Designing a nanobody against SSO6904 domain-containing protein

The target is the calcium binding protein SSO6904 domain-containing protein from Sulfodiicoccus acidiphilus.

Target sequence: MMEDPDFKELRKFKGKVDVKGVESILQEVVSEIEMGSSVTNALIYVYSLHYSEVRSYRELFNVITKLMEKFAGKLGADNVANLIRDSLK

Starting nanobody, numbered sequentially along the chain: QVQLVESGGGLVQPGGSLRLSCAASRSVELFKFVGWYRQAPGKERESVASHFIGEPPRYADSVKGRFTISRDNAKNTVYLQMNSLKPEDTAVYYCTTWDSELGELSWGQGTQVTVSS

The predicted pose of the binder on its target:
């Protein structure tokens, strides 16, 4: 994951986003996956609940979507979420 | 990019019915997700109904038994049937779908529903 171009792209957003707000959304996605939703359906559902924030950071959430779909199955969704959060800090 | 246009809103008395329509620029049978959301003045946007293909629809507790989400593939349209309307249902209603090519939600401009005597 650390060598993935989409993960490296997260650097563009460091210092430019509400990291606590993004972390909260990512925790909701992880919770939906843990309750049995597919990764893609969890992302869709949670994004639909957070219209204003997801829209405000559209490019960031497009990158988050790519990373979750590529790595959540391999690394676990919680681990991917933590790596994304730490990269944005 | 998927384009969505809501219609069918209006003024209706309490206890009345409306059917909202959401016309799509692409085939609705291919939408893995469709949703209806509403926003009343001074409140946050809230989910009303959502449907993932192959799963039962989900509804907010405040509308269960009164509202039904559905799709009409022949008309390329998503519907929200709203029965037994109450003043608290007054809001702008939006439809949304997942645009799999862009990896993001697409939203319509909304349609106003007003439930008042």
């Amino acid at each position: 994951m650390m060598e993935d171009p989409d993960f490296k792209e997260l650097r563009k957003f460091k210092g430019k986003v509400d990291v606590k707000g993004v972390e909260s959304i990512l925790q909701e996605v992880v919770s939906e996956i843990e309750m049995g939703s597919s990764v893609t359906n969890a992302l869709i559902y949670v994004y639909s609940l957070h219209y204003s924030e997801v829209r405000s950071y559209r490019e960031l959430f497009n990158v988050i979507t790519k990373l979750m779909e590529k790595f959540a199955g391999k690394l676990g969704a919680d681990n991917v979420a933590n790596l994304i959060r730490d990269s944005l800090k | 990019q998927v384009q969505l246009v809501e219609s069918g809103g209006g003024l209706v008395q309490p206890g009345g019915s409306l059917r909202l329509s959401c016309a799509a620029s692409r085939s609705v049978e291919l939408f893995k997700f469709v949703g209806w959301y509403r926003q009343a003045p001074g409140k946050e946007r809230e989910s009303v109904a959502s449907h993932f293909i192959g799963e039962p629809p989900r509804y907010a507790d405040s509308v269960k038994g009164r509202f039904t989400i559905s799709r009409d593939n022949a008309k390329n349209t998503v519907y929200l049937q709203m029965n037994s309307l109450k003043p608290e249902d007054t809001a702008v209603y939006y439809c949304t779908t997942w645009d799999s090519e862009l990896g993001e939600l697409s939203w319509g401009q909304g349609t106003q529903v007003t439930v008042s005597s």

All structures and binding outcomes here are computational estimates, and none has been measured.

Problem: How does Phe33Val/Phe52Tyr/Glu104Asp compare with the starting binder, our first incumbent?

Solution: It ranks far worse. In the incumbent, Phe33 rests on target Ile44, Phe52 covers target Asn41, Ile44 and Tyr45, and Glu104 forms a salt bridge with target Arg58 and a hydrogen bond with target Asn62. The candidate has no reliable pose, so the replacement responsible cannot be identified.

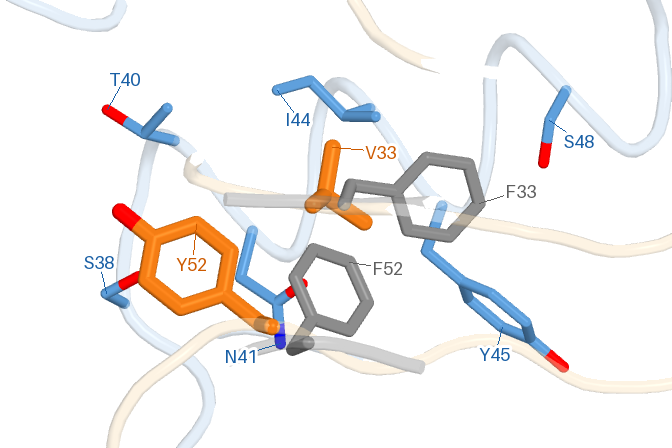
Phe52Tyr and Phe33Val near target Asn41, Ile44 and Tyr45, with old side chains gray, new ones orange and target residues blue. In every panel, a dashed line is a polar contact in that particular model; a bond that most other predictions lack is treated as absent in the text.

Problem: What does Phe33Val/Phe52Gly/Leu105Ile do?

Solution: The modelled interface deteriorates sharply, leaving no trustworthy pose. Both aromatic rings on target Ile44 are removed, and Leu105, which lies against target Tyr47 and Ser48, changes its branching. Lost hydrophobic coverage is a plausible cause.

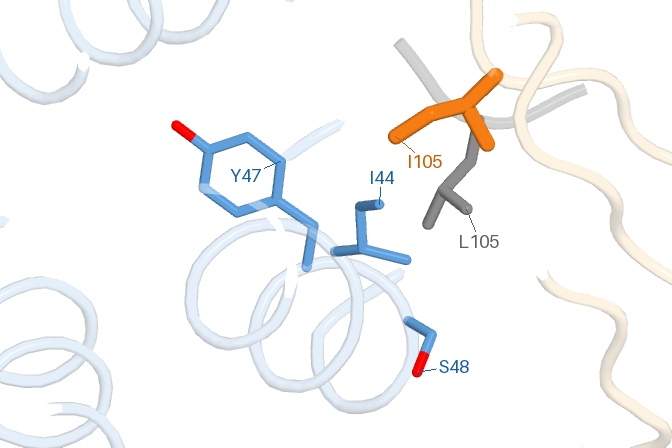
Leu105Ile beside target Ile44, Tyr47 and Ser48, with the candidate laid onto the incumbent's pose.

Problem: What happens with Phe33Val alone?

Solution: This is expected to hurt badly, and again no dependable pose emerges. Valine is hydrophobic but probably too short to replace the CDR1 ring on target Ile44. This replacement could account for both earlier results, which therefore say little about their other changes.

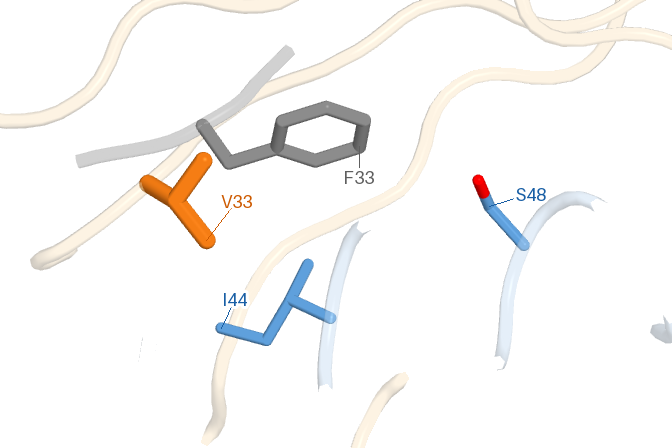
Phe33Val beside target Ile44 and Ser48.

Problem: How does Trp98Val/Leu105Lys in CDR3 fare?

Solution: It is predicted to bind far more weakly, with no credible pose. The incumbent's Trp98 spans target Ile44, Tyr47 and Thr65, while Leu105 also touches Tyr47. Shrinking one and charging the other probably suits this largely nonpolar patch poorly, though their effects cannot be separated.

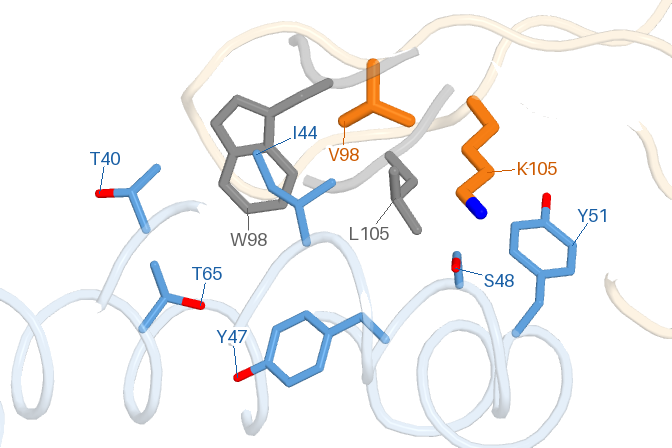
Trp98Val and Leu105Lys near target Ile44, Tyr47, Tyr51 and Thr65.

Problem: What is the effect of Lys32Asn in CDR1?

Solution: The modelled interface improves, and this candidate becomes the incumbent. Lys32 leans on target Ile44, whereas Asn32 hydrogen bonds to target Asn41. New hydrogen bonds also join binder Tyr37 to the backbone of target Ser48, binder Glu55 to target Asn41, and binder Arg58 to target Ser37. The short, neutral amide seems to let the surrounding polar groups settle into place.

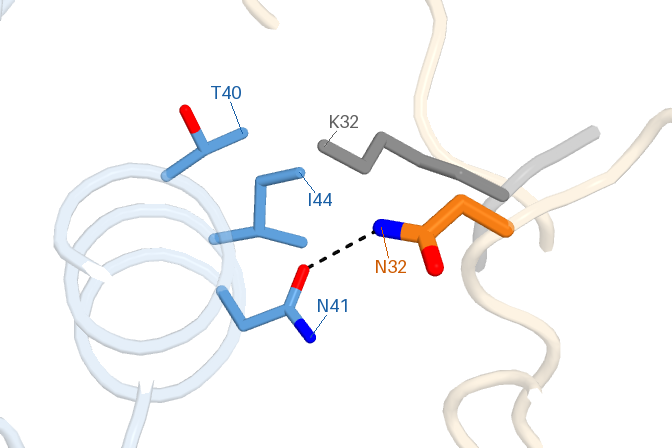
Lys32Asn beside target Thr40, Asn41 and Ile44.

Problem: How does Glu29Ser/Glu104Asp/Leu105Phe compare?

Solution: It ranks better, and all three replacements are kept. Binder position 29 has no lasting contact before or after, and Asp104 preserves the salt bridge to target Arg58. Leu105 touches target Ser48 and Tyr51 in the outgoing incumbent, and Phe105 extends this to Ile44 and Tyr47. The ring's wider coverage is the likeliest explanation, although it is not tested alone.

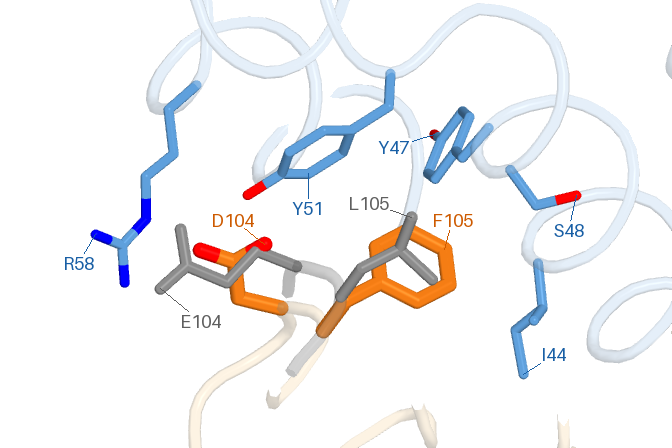
Leu105Phe and Glu104Asp near target Ile44, Tyr47, Tyr51 and Arg58.

Problem: What follows from Ser50Pro/Phe52Val/Gly103Ala?

Solution: The candidate is predicted to destabilize the complex. Pro50 settles against target Tyr45 and Leu49, where serine only grazes Tyr45, but Val52 loses the ring's contact with target Ile44. Ala103, like glycine, just brushes target Asn62. Binder Asn32 and Glu55 lose their hydrogen bonds to target Asn41, with Glu55 turning to Ser37, and binder Tyr37 loses one to target Ser48. These losses apparently outweigh the new packing.

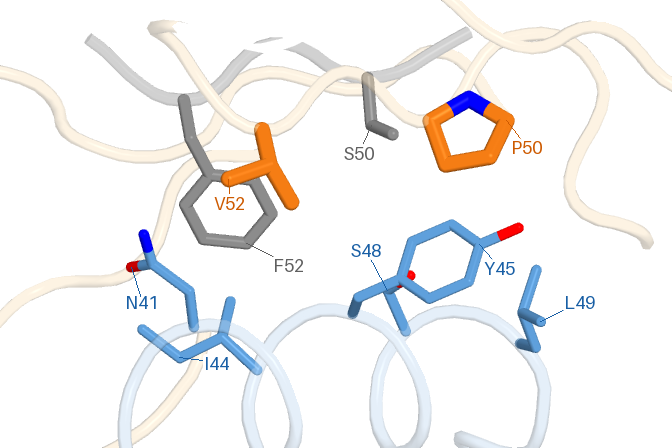
Phe52Val and Ser50Pro near target Asn41, Ile44, Tyr45 and Leu49.

Problem: What does Arg58Tyr in the binder's CDR2 do?

Solution: It is expected to hurt. The arginine forms a salt bridge with target Glu32, hydrogen bonds to target Ser37 and lies against target Tyr45. Tyrosine keeps Tyr45 and adds Leu49 but gives up both polar links. Hydrogen bonds from binder Tyr37 to target Ser48 and binder Glu55 to target Asn41 also disappear. Extra packing seems a poor substitute for the positive charge.

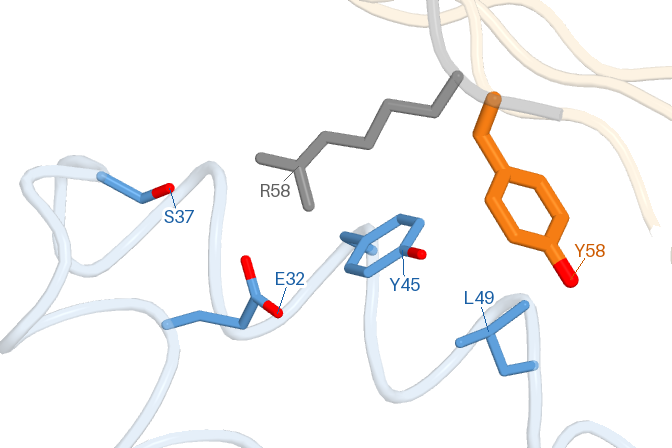
Binder Arg58Tyr near target Glu32, Ser37, Tyr45 and Leu49.

Problem: How does Glu55Asp/Asp104Ser/Phe105Trp fare?

Solution: It ranks much worse and yields no reliable pose. The candidate shortens the side chain that reaches target Asn41, removes the charge paired with target Arg58, and enlarges the ring between target Ile44 and Tyr51. Any of these could be responsible.

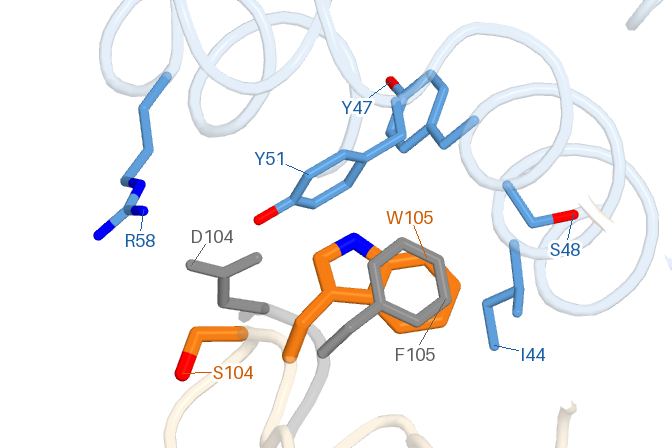
Phe105Trp and Asp104Ser near target Ile44, Tyr47, Tyr51 and Arg58.

Problem: What happens with Phe105Asp?

Solution: Weaker binding is predicted, and the pose shifts. Asp105 touches and hydrogen bonds to target Tyr51 but abandons Ile44, Tyr47 and Ser48. Binder Trp98 leaves target Ile44 for Ser48 and Tyr51, binder Ser50 moves against target Tyr45, and binder Tyr37 loses a hydrogen bond to target Ser48. A small carboxylate apparently cannot fill the ring's place.

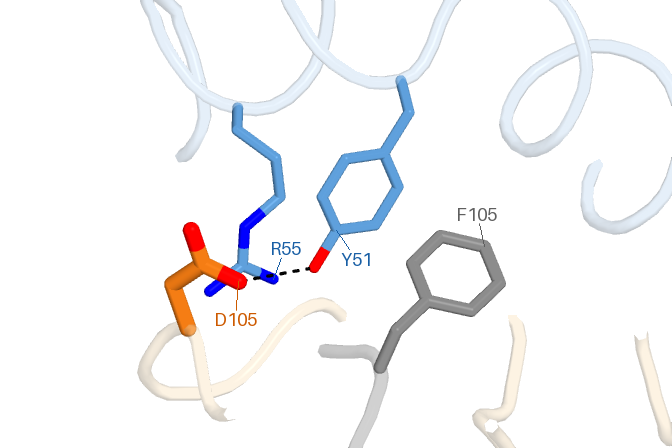
Phe105Asp near target Tyr51 and Arg55, with the old binder laid onto the new pose.

Problem: What is the effect of Leu102Arg/Gly103Arg in CDR3?

Solution: The pair is predicted to stabilize the complex and joins the incumbent. Before, Leu102 only skims target Arg58, and Gly103 skims target Asn62. Now Arg102 sits near target Arg58, and Arg103 lies against target Lys66. The added packing may help, but both arginines approach like charges, so the contacts do not really explain the gain.

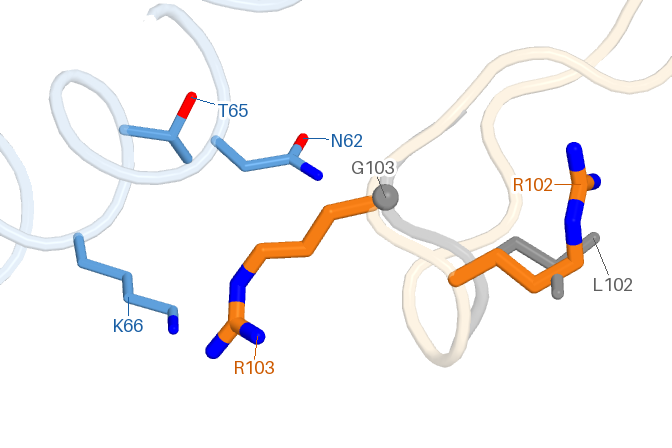
Gly103Arg and Leu102Arg near target Asn62, Thr65 and Lys66.

Problem: What does Phe105Arg do?

Solution: The modelled interface deteriorates severely, and no convincing pose remains. Phe105 lies across target Ile44, Tyr47, Ser48 and Tyr51. Since aspartate also ranks worse here, the site seems to prefer a nonpolar side chain to a charge of either sign.

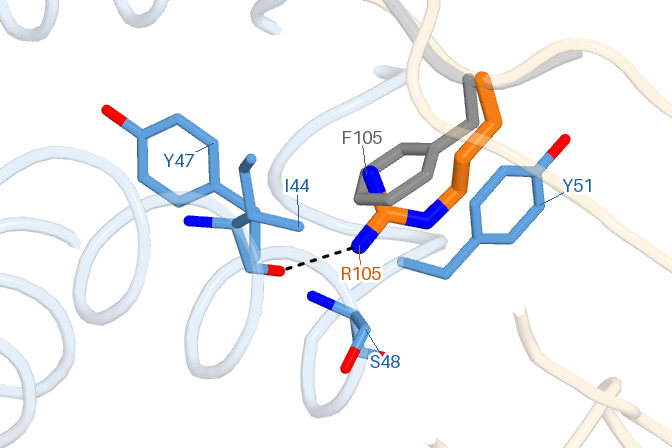
Phe105Arg beside target Ile44, Tyr47, Ser48 and Tyr51.

Problem: How does Phe31Leu/Ser100Glu/Glu101Asp compare?

Solution: It ranks about level with the incumbent, which stays. None of these binder positions holds a persistent contact before or after, which fits the result. Binder Arg103 loses its packing on target Lys66 at no evident cost.

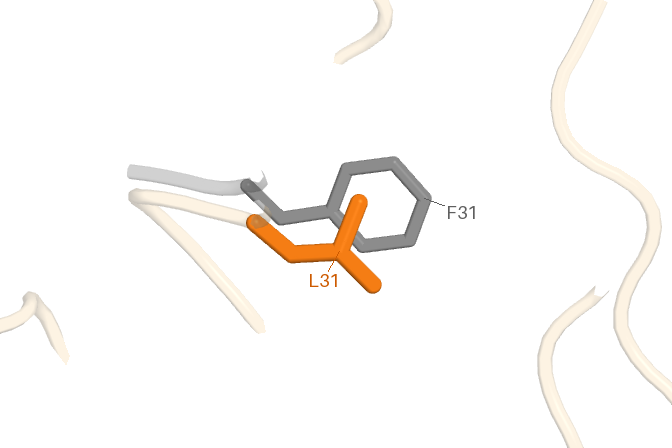
Phe31Leu, with no target residue close enough to be drawn.

Problem: What follows from Asn32Phe/Arg58Asp in the binder?

Solution: Far weaker binding is predicted, without a dependable pose. Phenylalanine cannot make Asn32's hydrogen bond to target Asn41, and aspartate would bring a negative charge toward target Glu32, the arginine's partner. Either change could be costly.

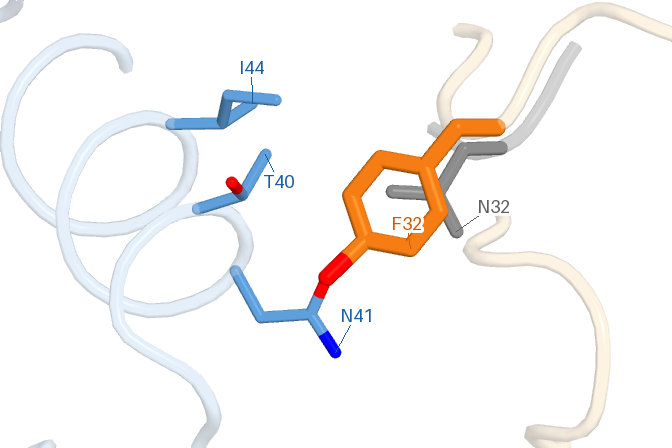
Asn32Phe beside target Thr40, Asn41 and Ile44.

Problem: How does Phe31Leu/Pro56Ala/Arg103Tyr fare?

Solution: It is predicted to bind more tightly and becomes the incumbent. Binder positions 31 and 56 stay out of steady contact. Tyr103 lies across target Asn62, Thr65 and Lys66, where arginine packs only against Lys66. Broader packing without charge repulsion is the probable benefit, though the other replacements may contribute.

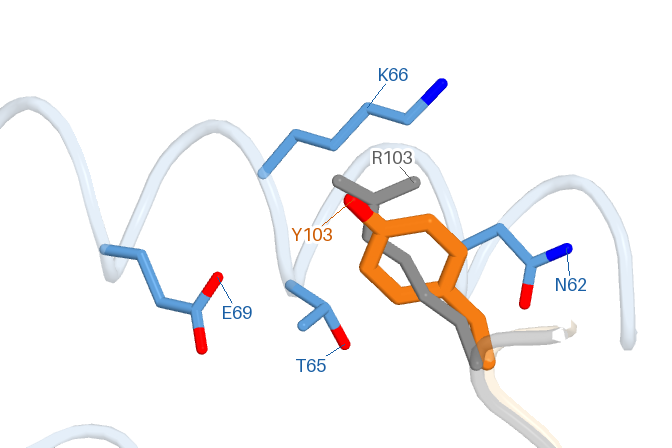
Arg103Tyr beside target Asn62, Thr65, Lys66 and Glu69.

Problem: What happens with Phe52Val alone?

Solution: The candidate ranks worse. Phe52 covers target Asn41, Ile44 and Tyr45, but valine reaches only Asn41. Binder Glu55 again trades its hydrogen bond to target Asn41 for one to Ser37, and binder Phe33 gains contact with target Ser48. The ring appears to supply packing while also supporting the neighboring polar contacts.

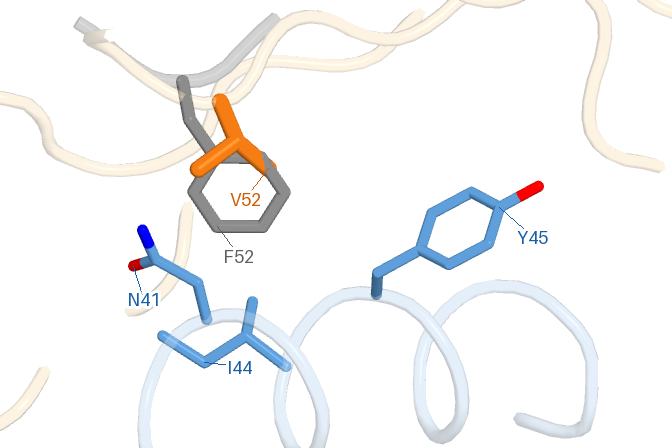
Phe52Val beside target Asn41, Ile44 and Tyr45.

Problem: What does Ser50Ile/Arg58Met in the binder do?

Solution: It is expected to hurt, so the incumbent stands. Ile50 presses against target Tyr45, which serine only grazes. Met58 keeps the arginine's contact with Tyr45 but loses the links to target Glu32 and Ser37. As with tyrosine at this position, packing does not seem to compensate for them.

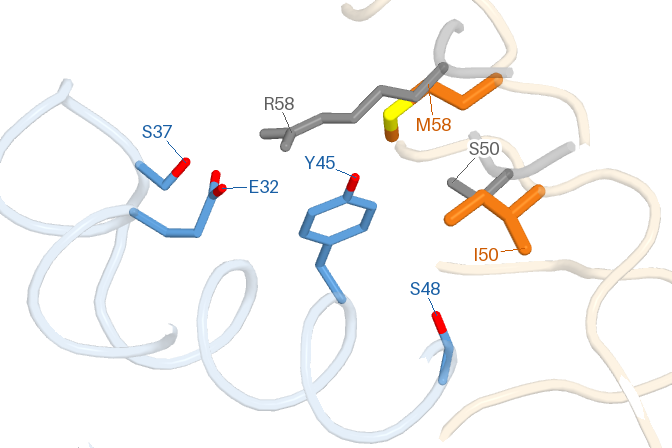
Binder Arg58Met and Ser50Ile near target Glu32, Ser37 and Tyr45.

The best design overall carries Glu29Ser/Phe31Leu/Lys32Asn/Pro56Ala/Leu102Arg/Gly103Tyr/Glu104Asp/Leu105Phe. It ranks far better than the start, and its interface is predicted with confidence.

Final sequence: QVQLVESGGGLVQPGGSLRLSCAASRSVSLLNFVGWYRQAPGKERESVASHFIGEAPRYADSVKGRFTISRDNAKNTVYLQMNSLKPEDTAVYYCTTWDSERYDFSWGQGTQVTVSS

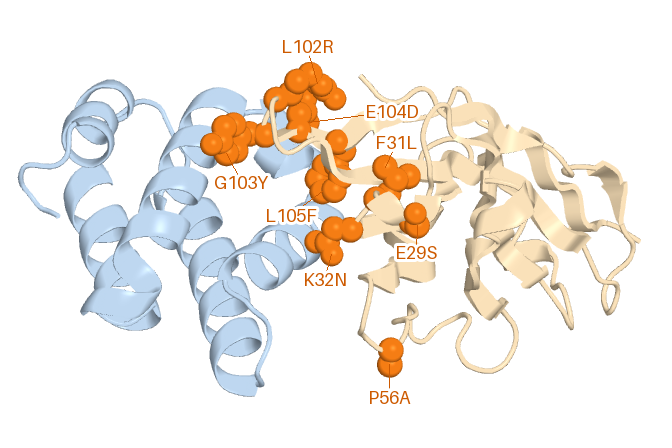
The final complex, with the target pale blue, the binder pale orange and side chains that differ from the start as orange spheres.

The predictions favor aromatic coverage of the target's helical face from Asn41 to Tyr51. Binder Phe33, Phe52, Trp98 and Phe105 all meet target Ile44, while framework Tyr37 and Trp107 pack against and hydrogen bond to target Ser48 and Tyr51, respectively. Binder Tyr103 extends the coverage to target Asn62, Thr65 and Lys66, though its contribution is not isolated.

Around that core, the predictions favor matched polar partners: binder Asn32 and Glu55 for target Asn41, binder Arg58 for target Glu32 and Ser37, and an acidic residue at binder position 104 for target Arg58. They disfavor shrinking the binder's rings at 33 or 52 to valine, putting a charge at 105, and trading the binder's Arg58 for packing alone.